# Designing a minibinder against an archaeal DUF2283 protein

The target is a DUF2283 domain-containing protein from Archaea. Its binding site spans several strands, their adjoining loops and a helix.

Target sequence: MASVEFDPEANAMYVRLKKGNVDRSEPLADNVIVDINKNGVAIGIEILLPEQDLKTQEFISRAFKIVA

The starting binder has 85 residues and four helices: DERIRRLEEAIKNGNLFGISKKENPEAFKALLEVIKAAAAIAEIFEKAKSGEEVTKEEKASIFKGEGSLEFILENAKKYSEILNQ

Here is the predicted structure of the unmutated complex.
């Protein structure tokens, strides 16, 4: 089941693409990490956001809540 | 920009994280669109951290249109549906 989530403690967004266990994670860029299963298929994408103040974190959380 | 370079390489090679453009063009496109949109959203937050003003239009793009969270979810669902069956 696909989803888009925001983790305020990790300050990261996560896009879940496919069910499965993460075998390894590969950085696509400094702030973009792709989770890959043992068959080499992308199952998730983690986007690390720069540290934000509380006001900005609330905006991000609201944006994800509206879309979810 | 490292994101753009890696995306350009994936498009050129037709293979993006285990998804072949030739064998599964719809899943390839969906994954690519998710990556592009996620990178665009991350740029908006990087801009806010650096002290640059994020425009009203940039904030709105998070919610609607190409590069939005809704767009990401649509393409993530397509990817998941294609690879589940």
């Amino acid at each position: 089941m696909a989803s888009v989530e925001f983790d305020p403690e990790a300050n990261a967004m996560y896009v879940r693409l496919k069910k499965g266990n993460v075998d390894r994670s590969e950085p696509l860029a400094d702030n973009v990490i792709v989770d890959i299963n043992k068959n080499g298929v992308a199952i998730g994408i983690e986007i690390l956001l720069p540290e934000q103040d509380l006001k900005t974190q609330e905006f991000i959380s609201r944006a994800f809540k509206i879309v979810a | 920009d490292e994101r753009i370079r890696r995306l350009e390489e994936a498009i050129k090679n037709g293979n993006l994280f285990g998804i072949s453009k030739k064998e599964n063009p719809e899943a390839f496109k969906a994954l690519l669109e998710v990556i592009k949109a996620a990178a665009a959203i991350a740029e908006i937050f990087e801009k806010a951290k650096s002290g640059e003003e994020v425009t009203k239009e940039e904030k709105a793009s998070i919610f609607k249109g190409e590069g939005s969270l809704e767009f990401i979810l649509e393409n993530a669902k397509k990817y998941s549906e294609i690879l589940n069956q």

All structures and binding effects described here are computed, and none is measured. Each round mutates the current lead, the best design so far.

## Round 1: F45D+E70A+S80Y

F45D+E70A+S80Y is predicted to weaken binding, so the starting design remains the current lead. The variant cannot be placed reliably. Binder Phe45 originally rests against target Leu49, Pro50 and Ile60, where a charged aspartate probably fits poorly, though the other mutations may contribute.

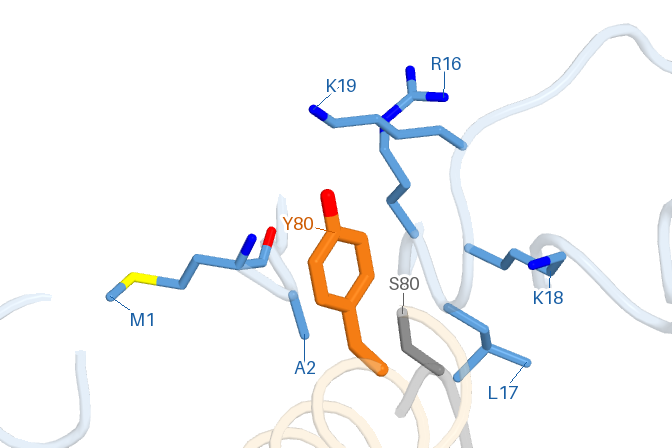
S80Y near target Arg16, Leu17 and Lys18, with the old side chain gray, the new one orange and target residues blue. The close-ups each come from a single predicted structure, whose polar contacts are dashed; the discussion ignores those that don't recur across predictions.

## Round 2: F63I

With F63I, predicted affinity is higher, and this becomes the current lead. In binder helix 3, phenylalanine touches target Phe59 and Ala63, whereas isoleucine touches Ala63 and Ile66. The smaller, branched side chain may fit this end of the target more comfortably.

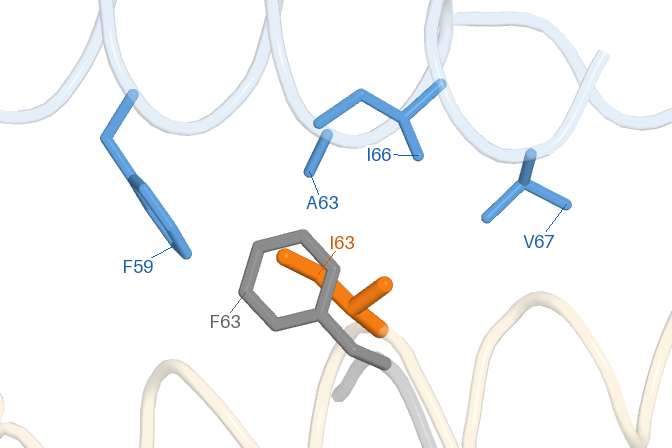
F63I beside target Phe59, Ala63, Ile66 and Val67.

## Round 3: A39L+E46Q

A39L+E46Q is computed to be favorable and is carried forward. Binder Leu39 reaches target Val32, where alanine had no lasting contact. Binder Gln46 trades glutamate's contact with target Pro50 for a hydrogen bond to Asn31, and binder Arg3 gains a salt bridge to target Asp30. Either mutation could account for the gain.

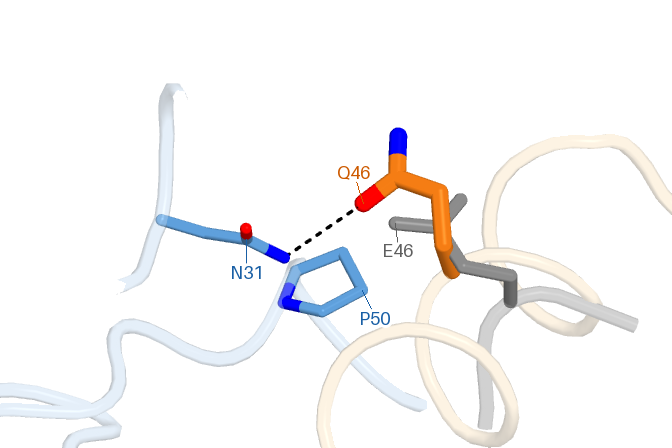
E46Q with target Asn31 and Pro50.

## Round 4: K49D+L73D

K49D+L73D is inferior by the score and is dropped. Binder position 49 keeps its contact with target Pro50, but Asp73 only grazes target Ser3, against which leucine packed. A carboxylate at an interface without hydrogen-bond partners is probably costly.

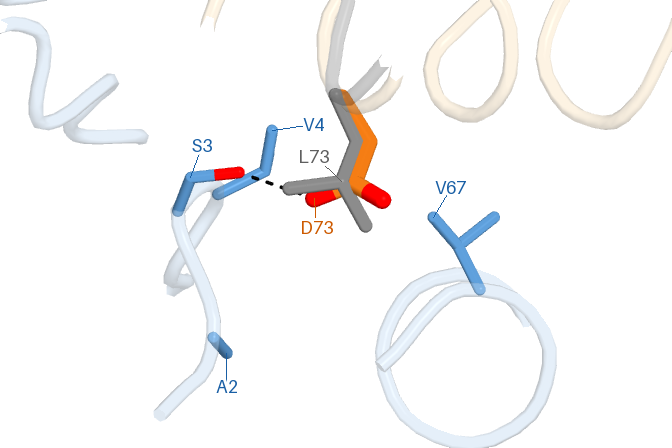
L73D near target Ala2, Ser3, Val4 and Val67.

## Round 5: K49D+L73D+K77L

K49D+L73D+K77L is predicted to strengthen binding, and all three join the current lead. Binder Asp49 now hydrogen-bonds to the backbone of target Glu51 and Gln52. Binder Asp73 bonds to the backbone of target Ala2 and Ser3, and to the Ser3 side chain.

Only K77L separates this variant from round 4, so it makes the difference in this background. Leucine, like lysine before it, touches target Ala2. Its uncharged side chain may help the target's N-terminus settle against helix 4.

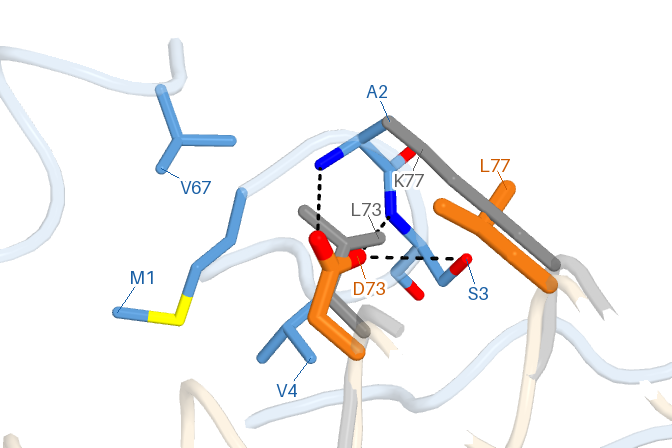
L73D+K77L with target Met1, Ala2, Ser3 and Val4.

## Round 6: L39F+D73Q

Predicted affinity is much lower with L39F+D73Q. Binder Phe39 touches more of the target than leucine did, adding Leu28 and Ala29, but binder Gln73 gives up the N-terminal hydrogen bonds and lies against target Val67. That loss plausibly outweighs the extra packing.

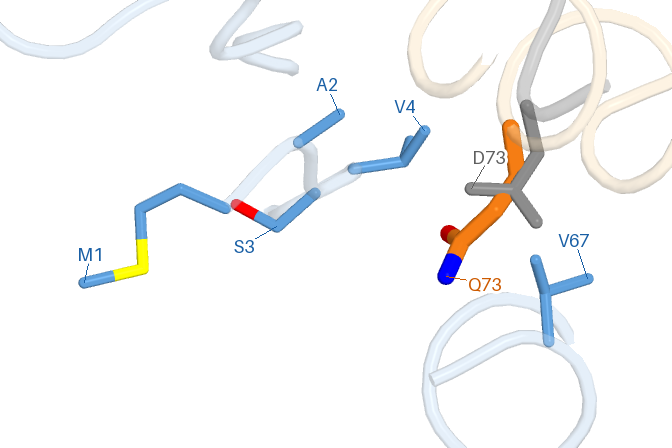
D73Q near target Met1, Ala2, Ser3 and Val67.

## Round 7: F17W+A42S+D73N

F17W+A42S+D73N is computed to be strongly unfavorable. Binder Trp17 hydrogen-bonds to target Glu26 but loses phenylalanine's backbone bond to target Ala42. Binder Ser42 keeps its backbone bond to target Asn31, while binder Asn73 exchanges aspartate's network for a bond to the target Val4 backbone. Either loss could matter.

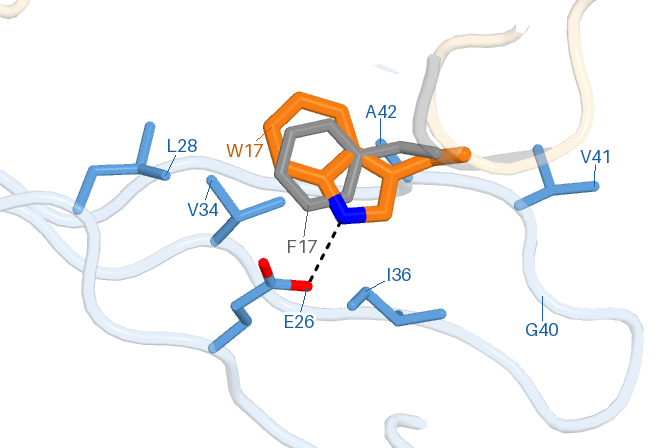
F17W among target Glu26, Leu28, Val34, Ile36 and Ala42.

## Round 8: Q46E+K59I+L77K

Q46E+K59I+L77K is far inferior by the score. Binder positions 46 and 59 keep their respective target partners, Asn31 and Phe59, but binder Lys77 loses leucine's packing against target Ala2. This agrees with round 5, although a new negative charge near target Asp30 might also hurt.

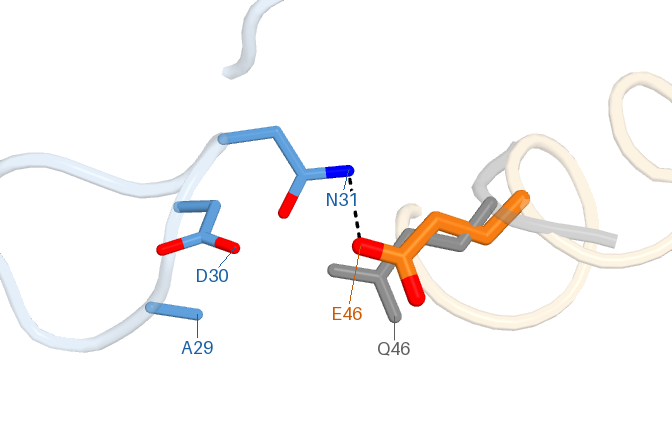
Q46E beside target Ala29, Asp30 and Asn31.

## Round 9: F17Y+A48K+A76S

F17Y+A48K+A76S is predicted to weaken binding greatly. Binder Tyr17 retains most of phenylalanine's contacts, and binder Ser76 gains a hydrogen bond to target Ser3. Binder Lys48, however, loses alanine's fit against target Pro50 and Asp53, and nearby binder Phe45 and Asp49 shed contacts. Lysine may be too long here.

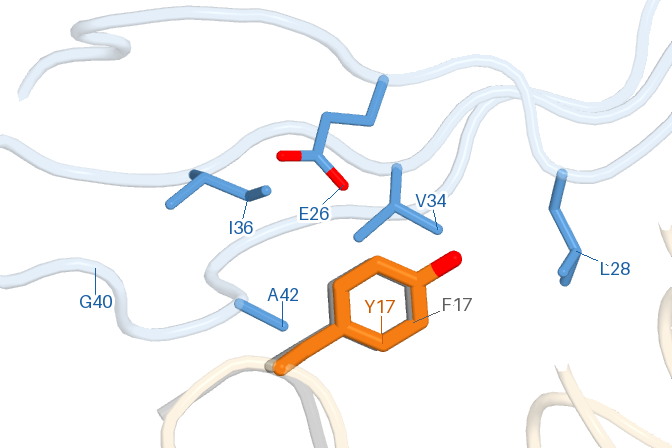
F17Y with target Glu26, Leu28, Val34, Ile36 and Ala42.

## Round 10: G18M+L31I+F45E

For G18M+L31I+F45E, predicted affinity is far lower. No dependable pose emerges, so only the old contacts offer clues. Glutamate would bring charge among target Met13, Ile47, Leu49 and Ile60, and replacing binder Gly18 could strain its backbone bond to target Gly40.

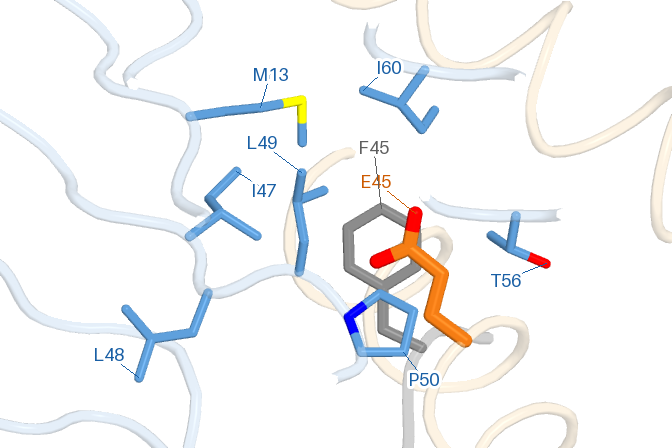
F45E laid onto the earlier design's pose, near target Met13, Ile47, Leu49 and Ile60.

## Round 11: F45L+D73I+Y79A

F45L+D73I+Y79A is computed to be highly unfavorable, and its placement is uncertain. It removes aspartate's hydrogen-bonding group and two rings, including that of binder Tyr79, which lay against target Leu17. These effects cannot be separated.

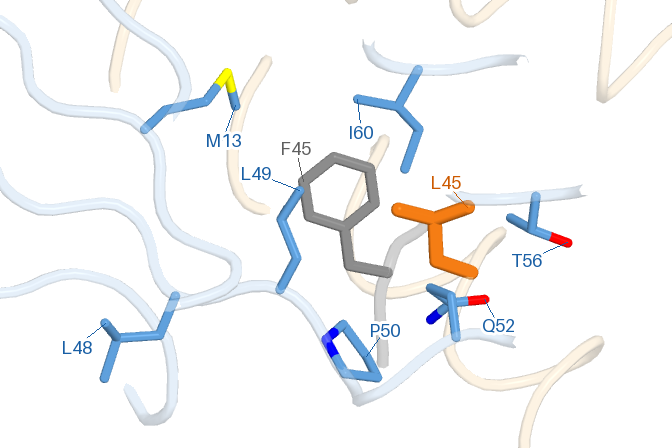
F45L among target Met13, Leu49, Pro50 and Ile60.

## Round 12: F17L+V34T+L69F

By the score, F17L+V34T+L69F is much inferior, and it yields no trustworthy complex. Leucine may cover target Leu28, Val34 and Ile36 less well than binder Phe17, while a ring replacing binder Leu69 could crowd target Met1 and Met13.

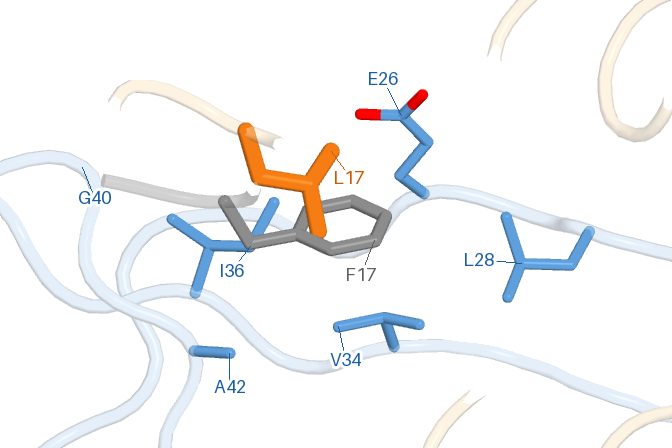
F17L overlaid on the earlier design's pose, with target Leu28, Val34 and Ile36.

## Round 13: F17Y

F17Y leaves predicted affinity about the same, so the current lead stays. Tyrosine keeps target Val34, Ile36 and Ala42 while releasing Glu26 and Leu28. The hydroxyl seems tolerated, which points to the other two mutations in round 9.

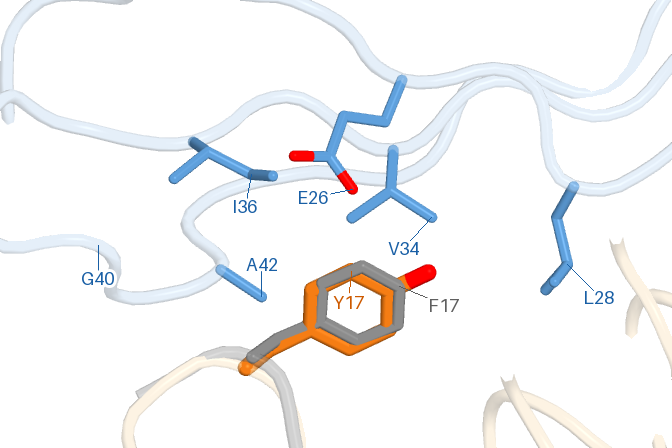
F17Y beside target Glu26, Leu28, Val34, Ile36 and Ala42.

## Round 14: L39A+D73L+Y79F

L39A+D73L+Y79F is predicted to weaken binding sharply, with no reliable pose. Alanine probably cannot reach target Val32. The other mutations remove polar groups from binder residues that hydrogen-bond to the target: Asp73 to Ala2 and Ser3, and Tyr79 to the Ala42 backbone.

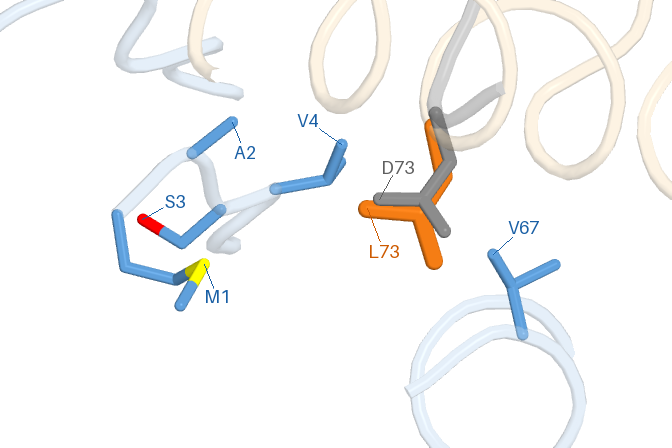
D73L near target Met1, Ala2, Ser3 and Val4.

## Round 15: F45L+D49K+K59I

Predicted affinity is much lower for F45L+D49K+K59I, whose binding mode is unresolved. Leucine may underfill the space binder Phe45 occupies, and lysine cannot accept hydrogen bonds from the target Glu51 and Gln52 backbone as aspartate can.

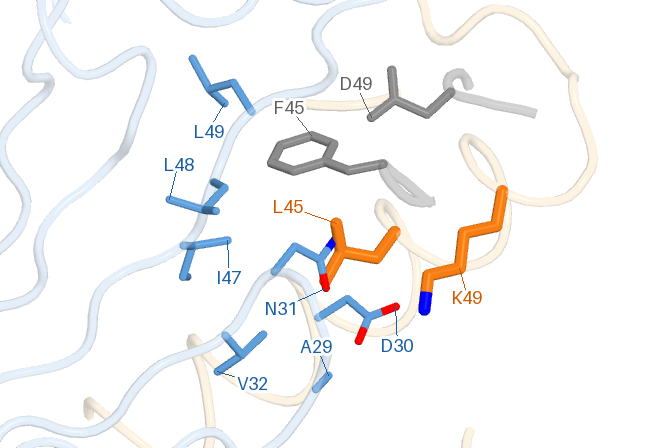
F45L+D49K laid onto the earlier design's pose, with target Asn31, Val32, Ile47 and Leu49.

## Round 16: F45L+K59V

F45L+K59V is computed to be very unfavorable and cannot be positioned with confidence. Binder Asp49 and Asp73 remain, strengthening the suspicion that leucine cannot replace the ring. Still, binder Lys59 touched target Phe59, so its replacement may contribute.

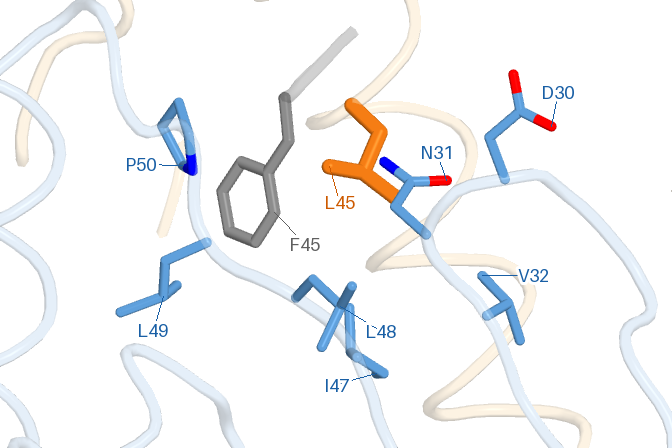
F45L overlaid on the earlier design's pose, near target Ile47, Leu48, Leu49 and Pro50.

## Round 17: F17Y+E43K+F71N

F17Y+E43K+F71N is superior by the score and becomes the current lead. Binder Tyr17 keeps only part of phenylalanine's contacts, packing against target Val34, Ile36 and Ala42. Binder positions 43 and 71 have no steady target partner before or after. Since F17Y alone was neutral, the gain seems to need one or both of the others, but the contacts do not explain it.

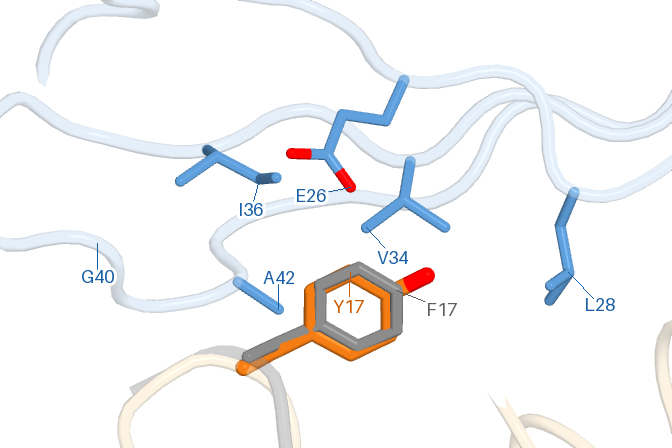
F17Y near target Val34, Ile36, Gly40 and Ala42.

## Round 18: V34Q+D49K+L77K

V34Q+D49K+L77K is predicted to weaken binding severely and is not kept. Without a credible pose, the reasons are tentative. It reverses two mutations from round 5 and puts a polar side chain where binder Val34 met target Leu17.

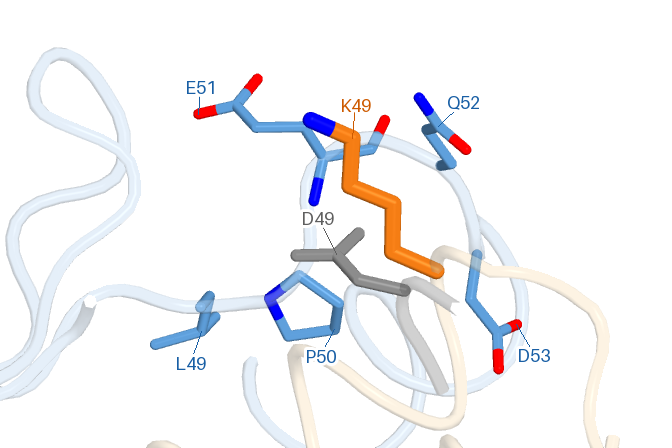
D49K laid onto the earlier design's pose, beside target Pro50, Glu51 and Gln52.

## The resulting design

The best design comes from round 17: DERIRRLEEAIKNGNLYGISKKENPEAFKALLEVIKAALAIAKIFQKADSGEEVTKEEKASIIKGEGSLENIDENALKYSEILNQ

It carries F17Y+A39L+E43K+E46Q+K49D+F63I+F71N+L73D+K77L. Its predicted affinity is far higher than the starting design's, and its interface is modelled with confidence.

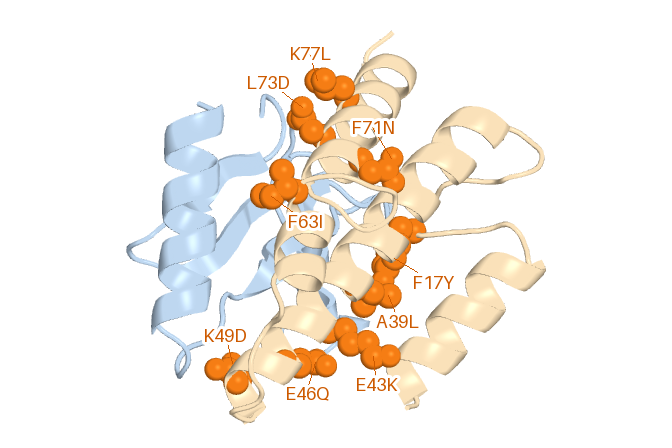
The final complex, with the target pale blue, the binder pale orange and side chains that differ from the start as orange spheres.

## What this target wants

The predictions favor aromatic anchors on hydrophobic patches: binder Phe45 against target Met13, Ile47, Leu49 and Ile60, and phenylalanine or tyrosine at binder position 17 against target Val34 and Ile36. Binder Leu39, Ile63, Leu77 and Tyr79 supply the surrounding packing.

They also favor polar groups with definite partners. Binder Asp49 meets the backbone of target Glu51 and Gln52, binder Asp73 meets target Ala2 and Ser3, and binder Gln46 meets target Asn31. The aspartate pair helps only alongside binder Leu77.

On the binder, the predictions discourage a charged or smaller residue at 45, lysine at 48 or 77, and replacing Asp49 or Asp73 once their hydrogen bonds form. Most of these warnings come from combined mutations, so each position's share remains an inference.